# Mutating a helical minibinder against a Methanobacterium response regulator

The binder covered a surface of helices, strand and loop where nonpolar side chains lay among charged ones. This surface belonged to a two-component response regulator from Methanobacterium, and the sequence used may represent a single domain of that protein.

Target sequence: MDKKVLIVEDECITSLELENKLSSWGYTPVGIAVSGEQALEMARELKPDILIMDIRLRGDEDGVEVAWKILDEMEVSLIYITAHSTDYMMERAHETSPLAYFVKPFNDGELKLALEMVMKQDVRNGPGI

Starting binder, 93 residues: HMSREERELAAAIASASSYDERYAAIERAIRAAKDDDDDDDDSRYARLFIIRRMLRFLADDDVDDAARDELLDDLVDFYEDQRRRRRRRRRRR

A model of the two together, with the target as the first chain:
């Protein structure tokens, strides 16, 4: 079963490239949000399985706070991908128990494997025997 | 902020000269992190670092597919424990 991925990234070329990679790997990119408010609205509507979150969002928005709001409402596997990282940002991100935390430019193989962890969880937790 | 476990794992990987040595270092870190009390902020922080290092190791072309799949199962087990701890913290708010 294809996993639905919501991308929260305000840089257009980066988000389109990520969308293409996800599709080629067998995931279903259900949308690209460019702000925290849009991300929360889209998560509620689309119910993604995986959230790929840029921590630095436009307008002083904190991607970690957006992630907490989404996690309060639904189960989602969380991956951070950000252009800039500080120790403070990473510490705050860590508390959301993300699957992975990447700083751009990131390795495609590492991202692909992080996403495969979600697929393995599904098999282990499926209808079973 | 970098925990003692993170510094020790990074040093062990940097000094490793083979695939087997790198894998052994990561395995030891996973076992140590599973044995730690989850009330320690350093232990929680170390888990994210361990996942990242394991992903980097598994992405190396030198790892065959069967080994990669098996080790990814170990990483999923580790992640599930981390996710369970997040749920407990949230409930204590």

Nothing was measured: all structures and outcomes described here were computed.

The binder's third helix lay against target residues M90, H94, Y101, L113 and A114, while its fourth ran past M117, K120 and R124 toward S97 and W68. Each mutant was built from the current lead, the best design up to that point, and compared with it. Mutated residues always belong to the binder, and the partners they touch belong to the target.

## R86N

R86, in the fourth helix, lay against target W68, L71, T96 and S97 and hydrogen-bonded to the T96 backbone. Per the model, R86N probably enhanced recognition of the target, and the mutant became the current lead. The asparagine hydrogen-bonded to S97 and the H94 backbone, while binder L55 gained contact with target F102. Shedding a long, charged side chain may have let the helices settle differently.

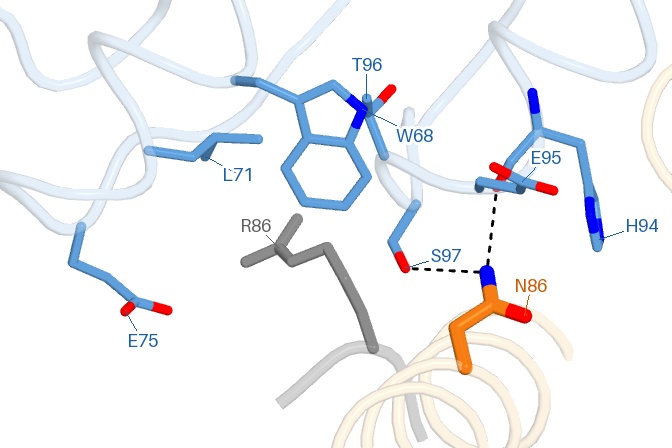
R86N near target W68, H94, T96 and S97, with the old side chain in gray, the new one in orange and target residues in blue. Here and below, any dashes link polar atoms that lie close in one sampled model; the text counts only contacts that most of the models share.

## L55P

L55, in the third helix, nestled against target F102, E110, L113 and A114. Modeling suggested that, upon L55P, the binder lost much of its affinity. No reliable complex emerged. Proline lacks the amide hydrogen that a helix needs, so it probably distorted the backbone as well as removing a nonpolar anchor.

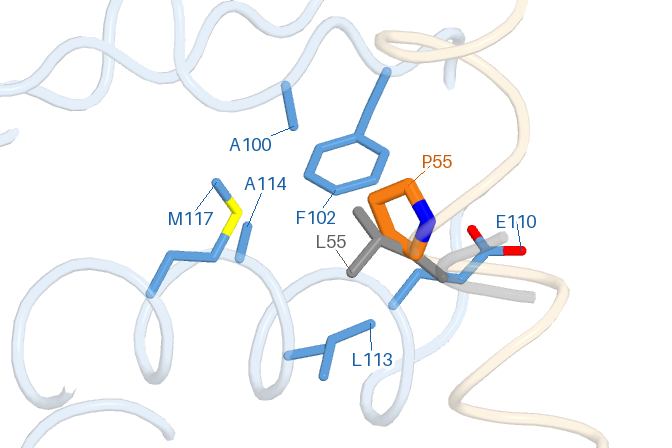
L55P with target F102, E110, L113 and A114.

## D73F

D73, in the fourth helix, formed a salt bridge with target K120 and a backbone hydrogen bond with R124. With D73F introduced, predicted affinity was conserved, and the lead was kept. The ring rested on K120, V123 and R124, so nonpolar contact may have compensated for the lost charge pair.

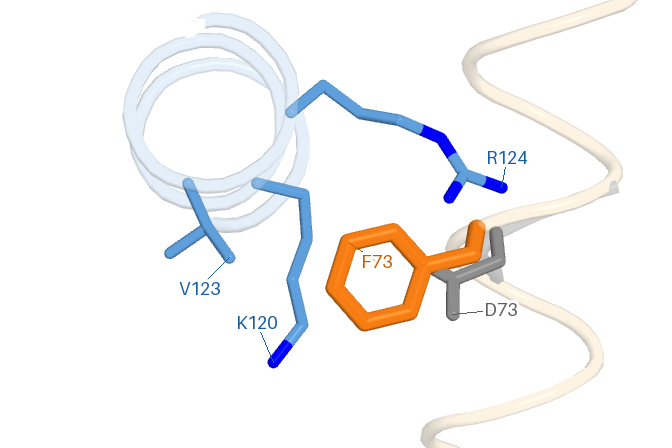
D73F with target K120, V123 and R124.

## Y79N and Q82I

In the fourth helix, Y79 touched target S97, P98, L99, M117 and Q121 and hydrogen-bonded to the S97 backbone, while Q82 only grazed H94 and P98. Judged against the current lead, the double mutant's predicted hold was far looser. The model could not place it with confidence. Loss of the broad tyrosine ring was the likelier cause, although the mutations were not separated.

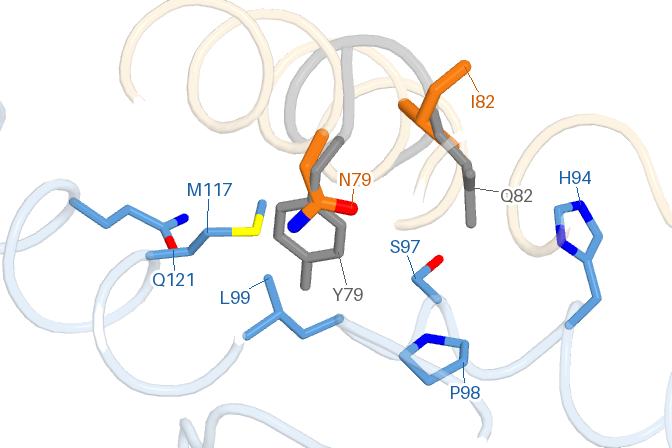
Y79N and Q82I with target H94, S97, P98, L99 and M117.

## L72Y

L72, in the fourth helix, leaned on target M117 and K120. Per the model, L72Y probably impaired recognition severely. No dependable binding arrangement was found. A space that suited leucine may have been too tight for a longer, rigid ring with a polar tip.

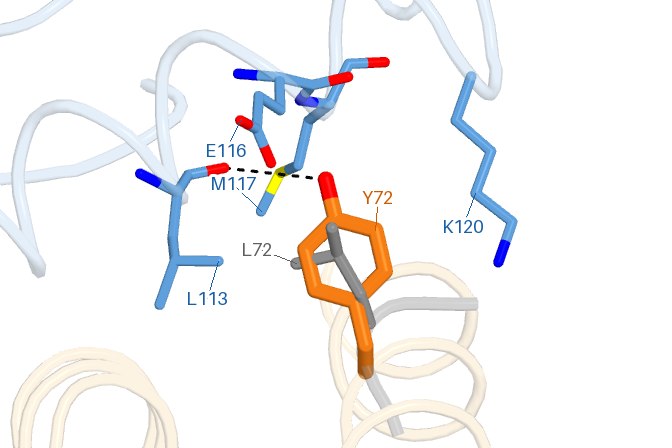
L72Y with target L113, E116, M117 and K120.

## R83K

R83, also in the fourth helix, paired with target E75 and touched S97. Modeling suggested that the binder retained its affinity upon R83K, and the lead stayed the same. Lysine kept the S97 contact but not the salt bridge, which therefore seemed to contribute little.

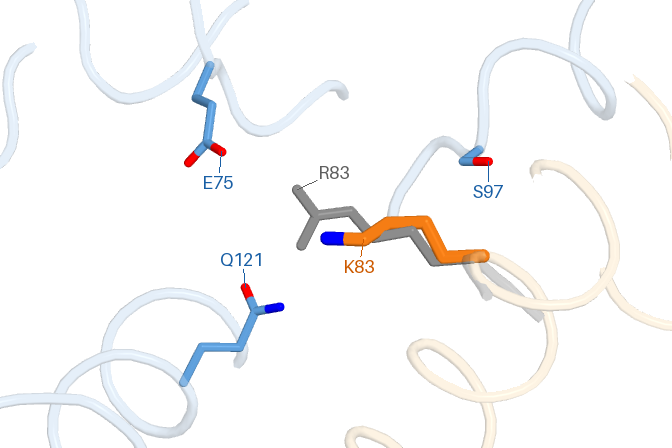
R83K with target E75, S97 and Q121.

## Y45R and R87Q

Y45, in the third helix, rested on target D87, E91 and H94, and binder R87, in the fourth, formed a salt bridge with target E75. Together, Y45R and R87Q gave an improved predicted affinity, and both were carried forward. R45 touched D87 and paired with E91, whereas Q87 had no lasting partner. A positive charge plausibly suited this acidic patch, though neither mutation was tested alone.

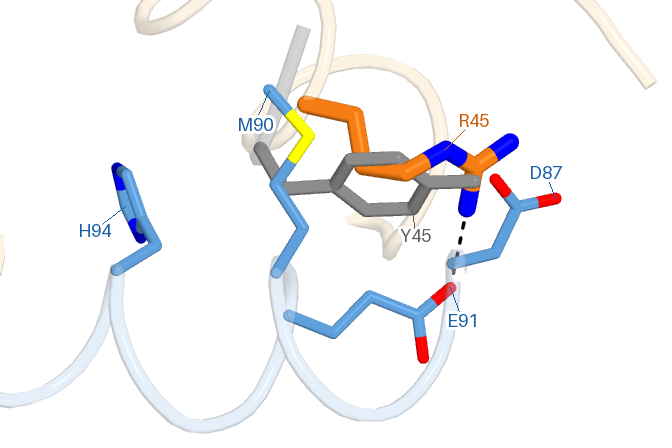
Y45R with target D87, M90, E91 and H94.

## H1F, R44D, L55A and N86T

Binder H1 brushed target D87, R44 touched H94, L55 sat against F102, E110, L113 and A114, and N86 hydrogen-bonded to H94 and S97. Relative to the current lead, this mutant's modeled grip was much weaker. Its position on the target was uncertain. Alanine may have left a cavity at position 55, and aspartate at 44 may have been repelled by nearby target glutamates, but the effects could not be disentangled.

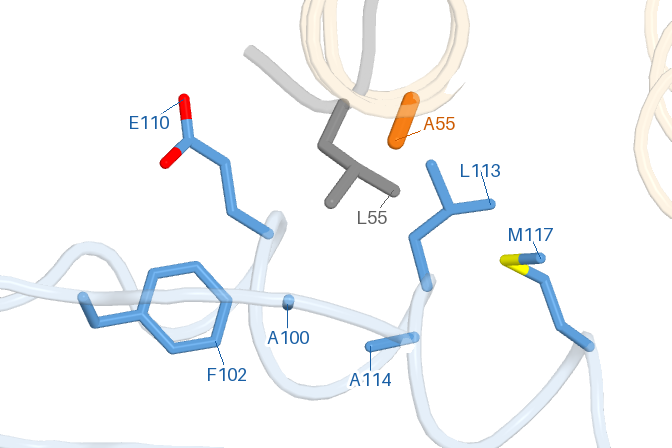
L55A with target F102, L113, A114 and M117.

## L48F, D62E, R83Q and R93Q

L48, in the third helix, contacted target M90, H94 and Y101, and R83 engaged E75 and S97. The binder's loop residues D62 and R93 had no steady partners. Per the model, these mutations probably enhanced recognition, and all four entered the current lead.

F48 kept the leucine's partners and also reached P98. Q83 only skimmed S97 and Q121, and E62 and Q93 remained unengaged. Fuller packing by the aromatic ring was a plausible explanation, but no mutant isolated it.

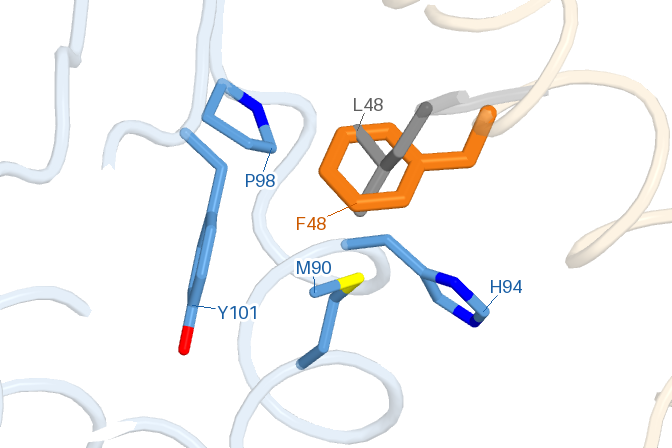
L48F with target M90, H94, P98 and Y101.

## R52W, L58F, N86R and R90H

In the third helix, R52 touched target M90 and L58 grazed L113. In the fourth, N86 hydrogen-bonded to S97, and R90 lay on W68 while pairing with D72. Modeling suggested that the binder lost considerable affinity upon these mutations.

W52 reached target L99, A100, F102, A114 and M117, but binder L55 lost F102 and A114, as though the tryptophan had crowded it out. F58 made no steady contact, R86 resumed its original interactions, and H90 kept W68 without the salt bridge. New contacts did not appear to repay those they displaced.

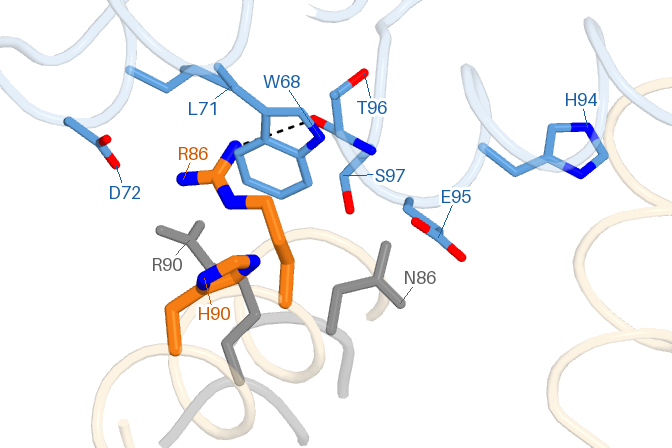
N86R and R90H with target W68, L71, D72, T96 and S97.

## R45Y, F48M, R52I and L58A

Along the third helix, R45 paired with target E91 and touched H94, F48 covered M90, H94, P98 and Y101, R52 met M90, and L58 brushed L113. With all four replaced, predicted affinity was badly compromised. Y45 hydrogen-bonded to D87 and touched M90 and E91, but the salt bridge was gone. M48 retained only H94, while I52 and A58 made marginal contact. Thinner packing and the lost charge pair may both have contributed.

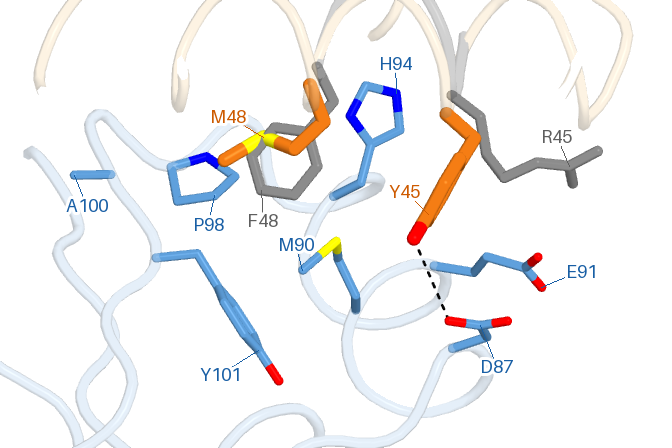
F48M and R45Y with target D87, M90, E91, H94, P98 and Y101.

## L58A and D69E

L58 lay at the edge of target L113, and D69, in the fourth helix, held K120 through a salt bridge and a backbone hydrogen bond. Judged against the current lead, the mutant's computed hold was looser. A58 still grazed L113, and E69 kept the salt bridge but not the hydrogen bond. These small differences did not clearly explain the decline.

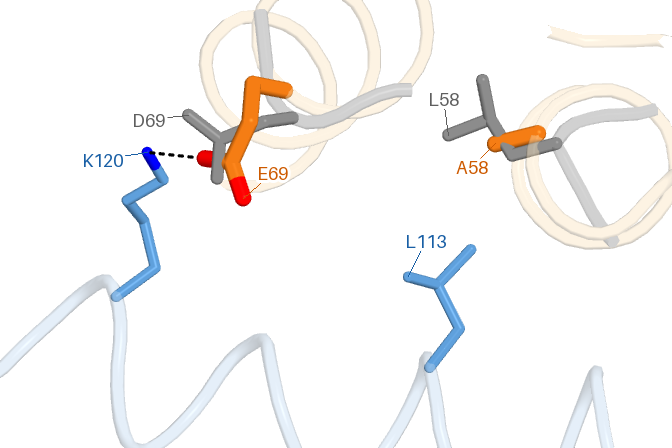
D69E and L58A with target L113 and K120.

## R52W, L55W, L75K and V76Y

R52 touched target M90, and L55 fitted against F102, L113 and A114. In the fourth helix, L75 and V76 both met M117, with V76 extending to K120 and R124. Per the model, this combination probably impaired recognition greatly. No credible complex was obtained. Three large rings and a new charge were presumably too much for a close-fitting, largely nonpolar surface.

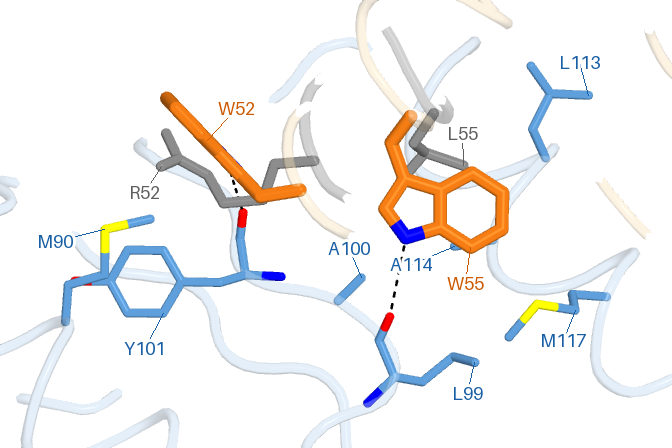
L55W and R52W with target M90, Y101, L113, A114 and M117.

## D69E

Here D69, the partner of target K120, was changed alone. Modeling suggested that the binder retained its affinity, and the lead was not replaced. The longer acid again preserved the salt bridge. By inference, the preceding decline with L58A and D69E arose from L58A or from the combination, perhaps because L58 supported the binder's own fold.

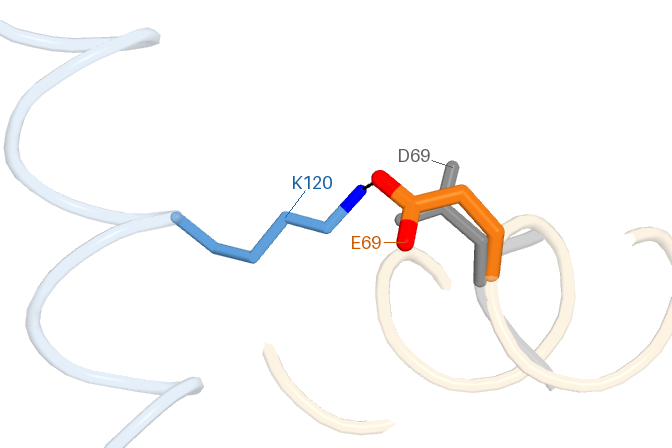
D69E with target K120.

## A32I

A32, in the binder's second helix, had no steady contact with the target. Introduced into the binder, A32I sharply compromised predicted affinity. The isoleucine made no steady contact either, yet binder L55, R56 and L72 lost their packing against target F102, E110 and E116, respectively. The bulkier, branched residue may have disturbed the helices that presented the interface.

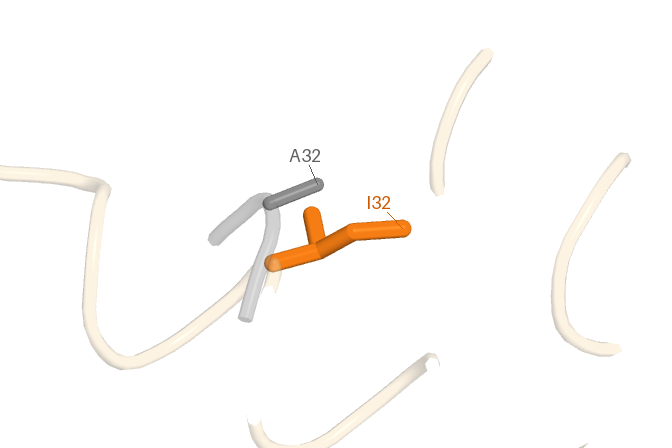
A32I, with no target residue close enough to be drawn.

## D41E

D41, in the third helix, had no lasting target partner. The D41E mutant's predicted hold was neither firmer nor looser than that of the current lead, which was retained. E41 came near the like-charged target E91, while binder N86 regained its hydrogen bond to the H94 backbone. Any repulsion was apparently small or offset.

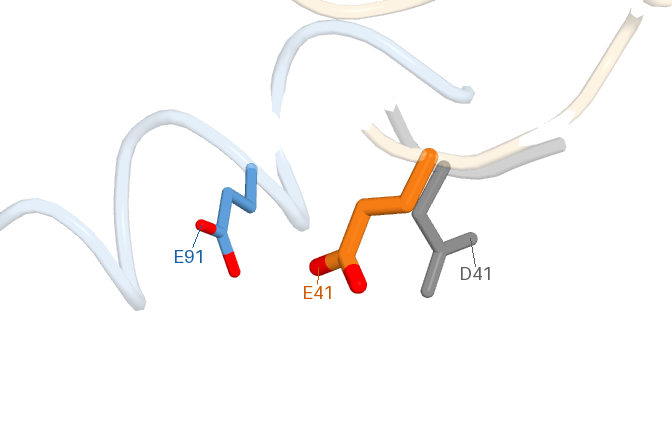
D41E with target E91.

## R44K, F48A, D69E and L75S

R44 paired with target E95 and D69 with K120, while F48 covered M90, H94, P98 and Y101 and L75 touched M117. Per the model, recognition was probably much impaired by these mutations. The binder had no well-defined placement. Since R44K conserved charge and D69E had been tolerated alone, truncation of the two nonpolar residues was the likelier cause.

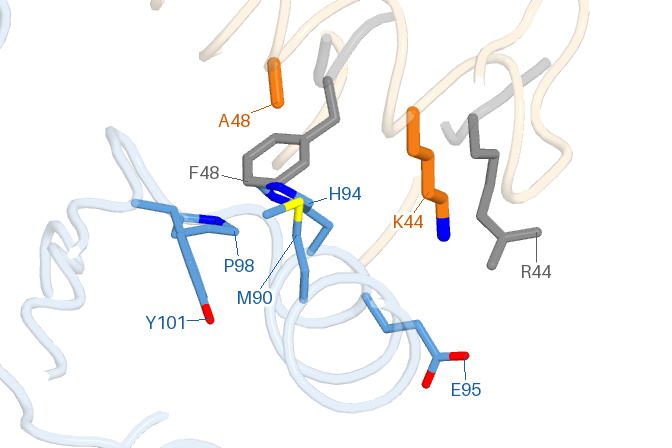
F48A and R44K with target M90, H94, E95, P98 and Y101.

## H1S and N86F

H1, at the binder's N-terminus, skimmed target D87, and N86 hydrogen-bonded to S97. Modeling suggested that affinity was retained upon H1S and N86F, and neither was adopted. S1 barely reached D87 and E91, while F86 lay against W68, T96 and S97. Packing could seemingly substitute for hydrogen bonding at position 86.

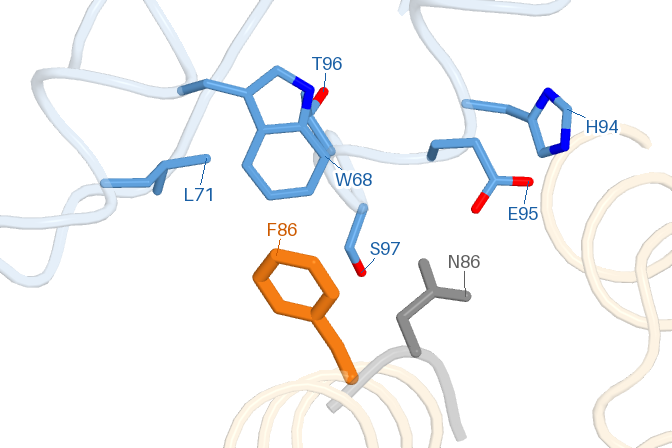
N86F with target W68, H94, T96 and S97.

## The final design

The best design carried Y45R, L48F, D62E, R83Q, R86N, R87Q and R93Q. It was predicted to be far better than the starting binder, and its interface was modeled with confidence.

Final sequence: HMSREERELAAAIASASSYDERYAAIERAIRAAKDDDDDDDDSRRARFFIIRRMLRFLADDEVDDAARDELLDDLVDFYEDQQRRNQRRRRRQ

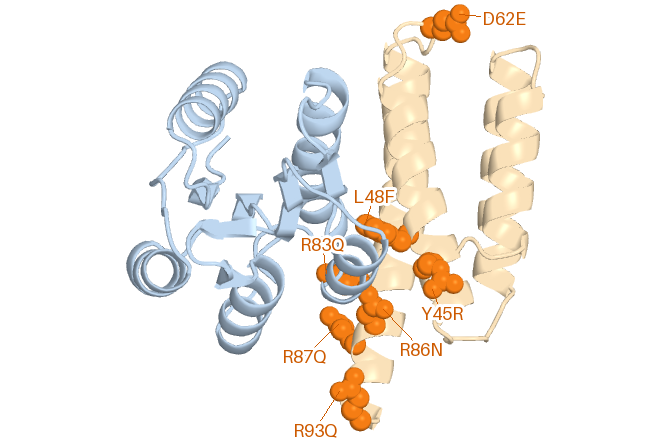
The final complex, with the target in pale blue, the binder in pale orange and side chains that differ from the start as orange spheres.

## What the target wants from a binder

The predictions favored a closely fitted nonpolar center. Binder L55 belonged against target F102, L113 and A114, and L72, L75 and V76 provided aliphatic side chains around target M117 and K120. Aromatic rings suited position 48, over target M90, H94, P98 and Y101, and position 79, against S97 through L99 and M117. The evidence for 48, 75, 76 and 79 came only from combined mutations.

Around that center, the favored design matched charges: binder R44, R45, R56 and R90 faced target E95, E91, E110 and D72, while binder D69, D73, D77 and E80 faced target K120 and R124. This rim was more forgiving, accepting glutamate at 69 and phenylalanine at 73. At 86, asparagine was preferred to arginine, and phenylalanine also appeared acceptable.

The predictions argued against proline at 55, tyrosine at 72 and, less directly, added bulk at 52 or small residues at 48, 55, 58 and 75. They also favored keeping alanine at 32, where a larger side chain was costly even though it lay away from the target.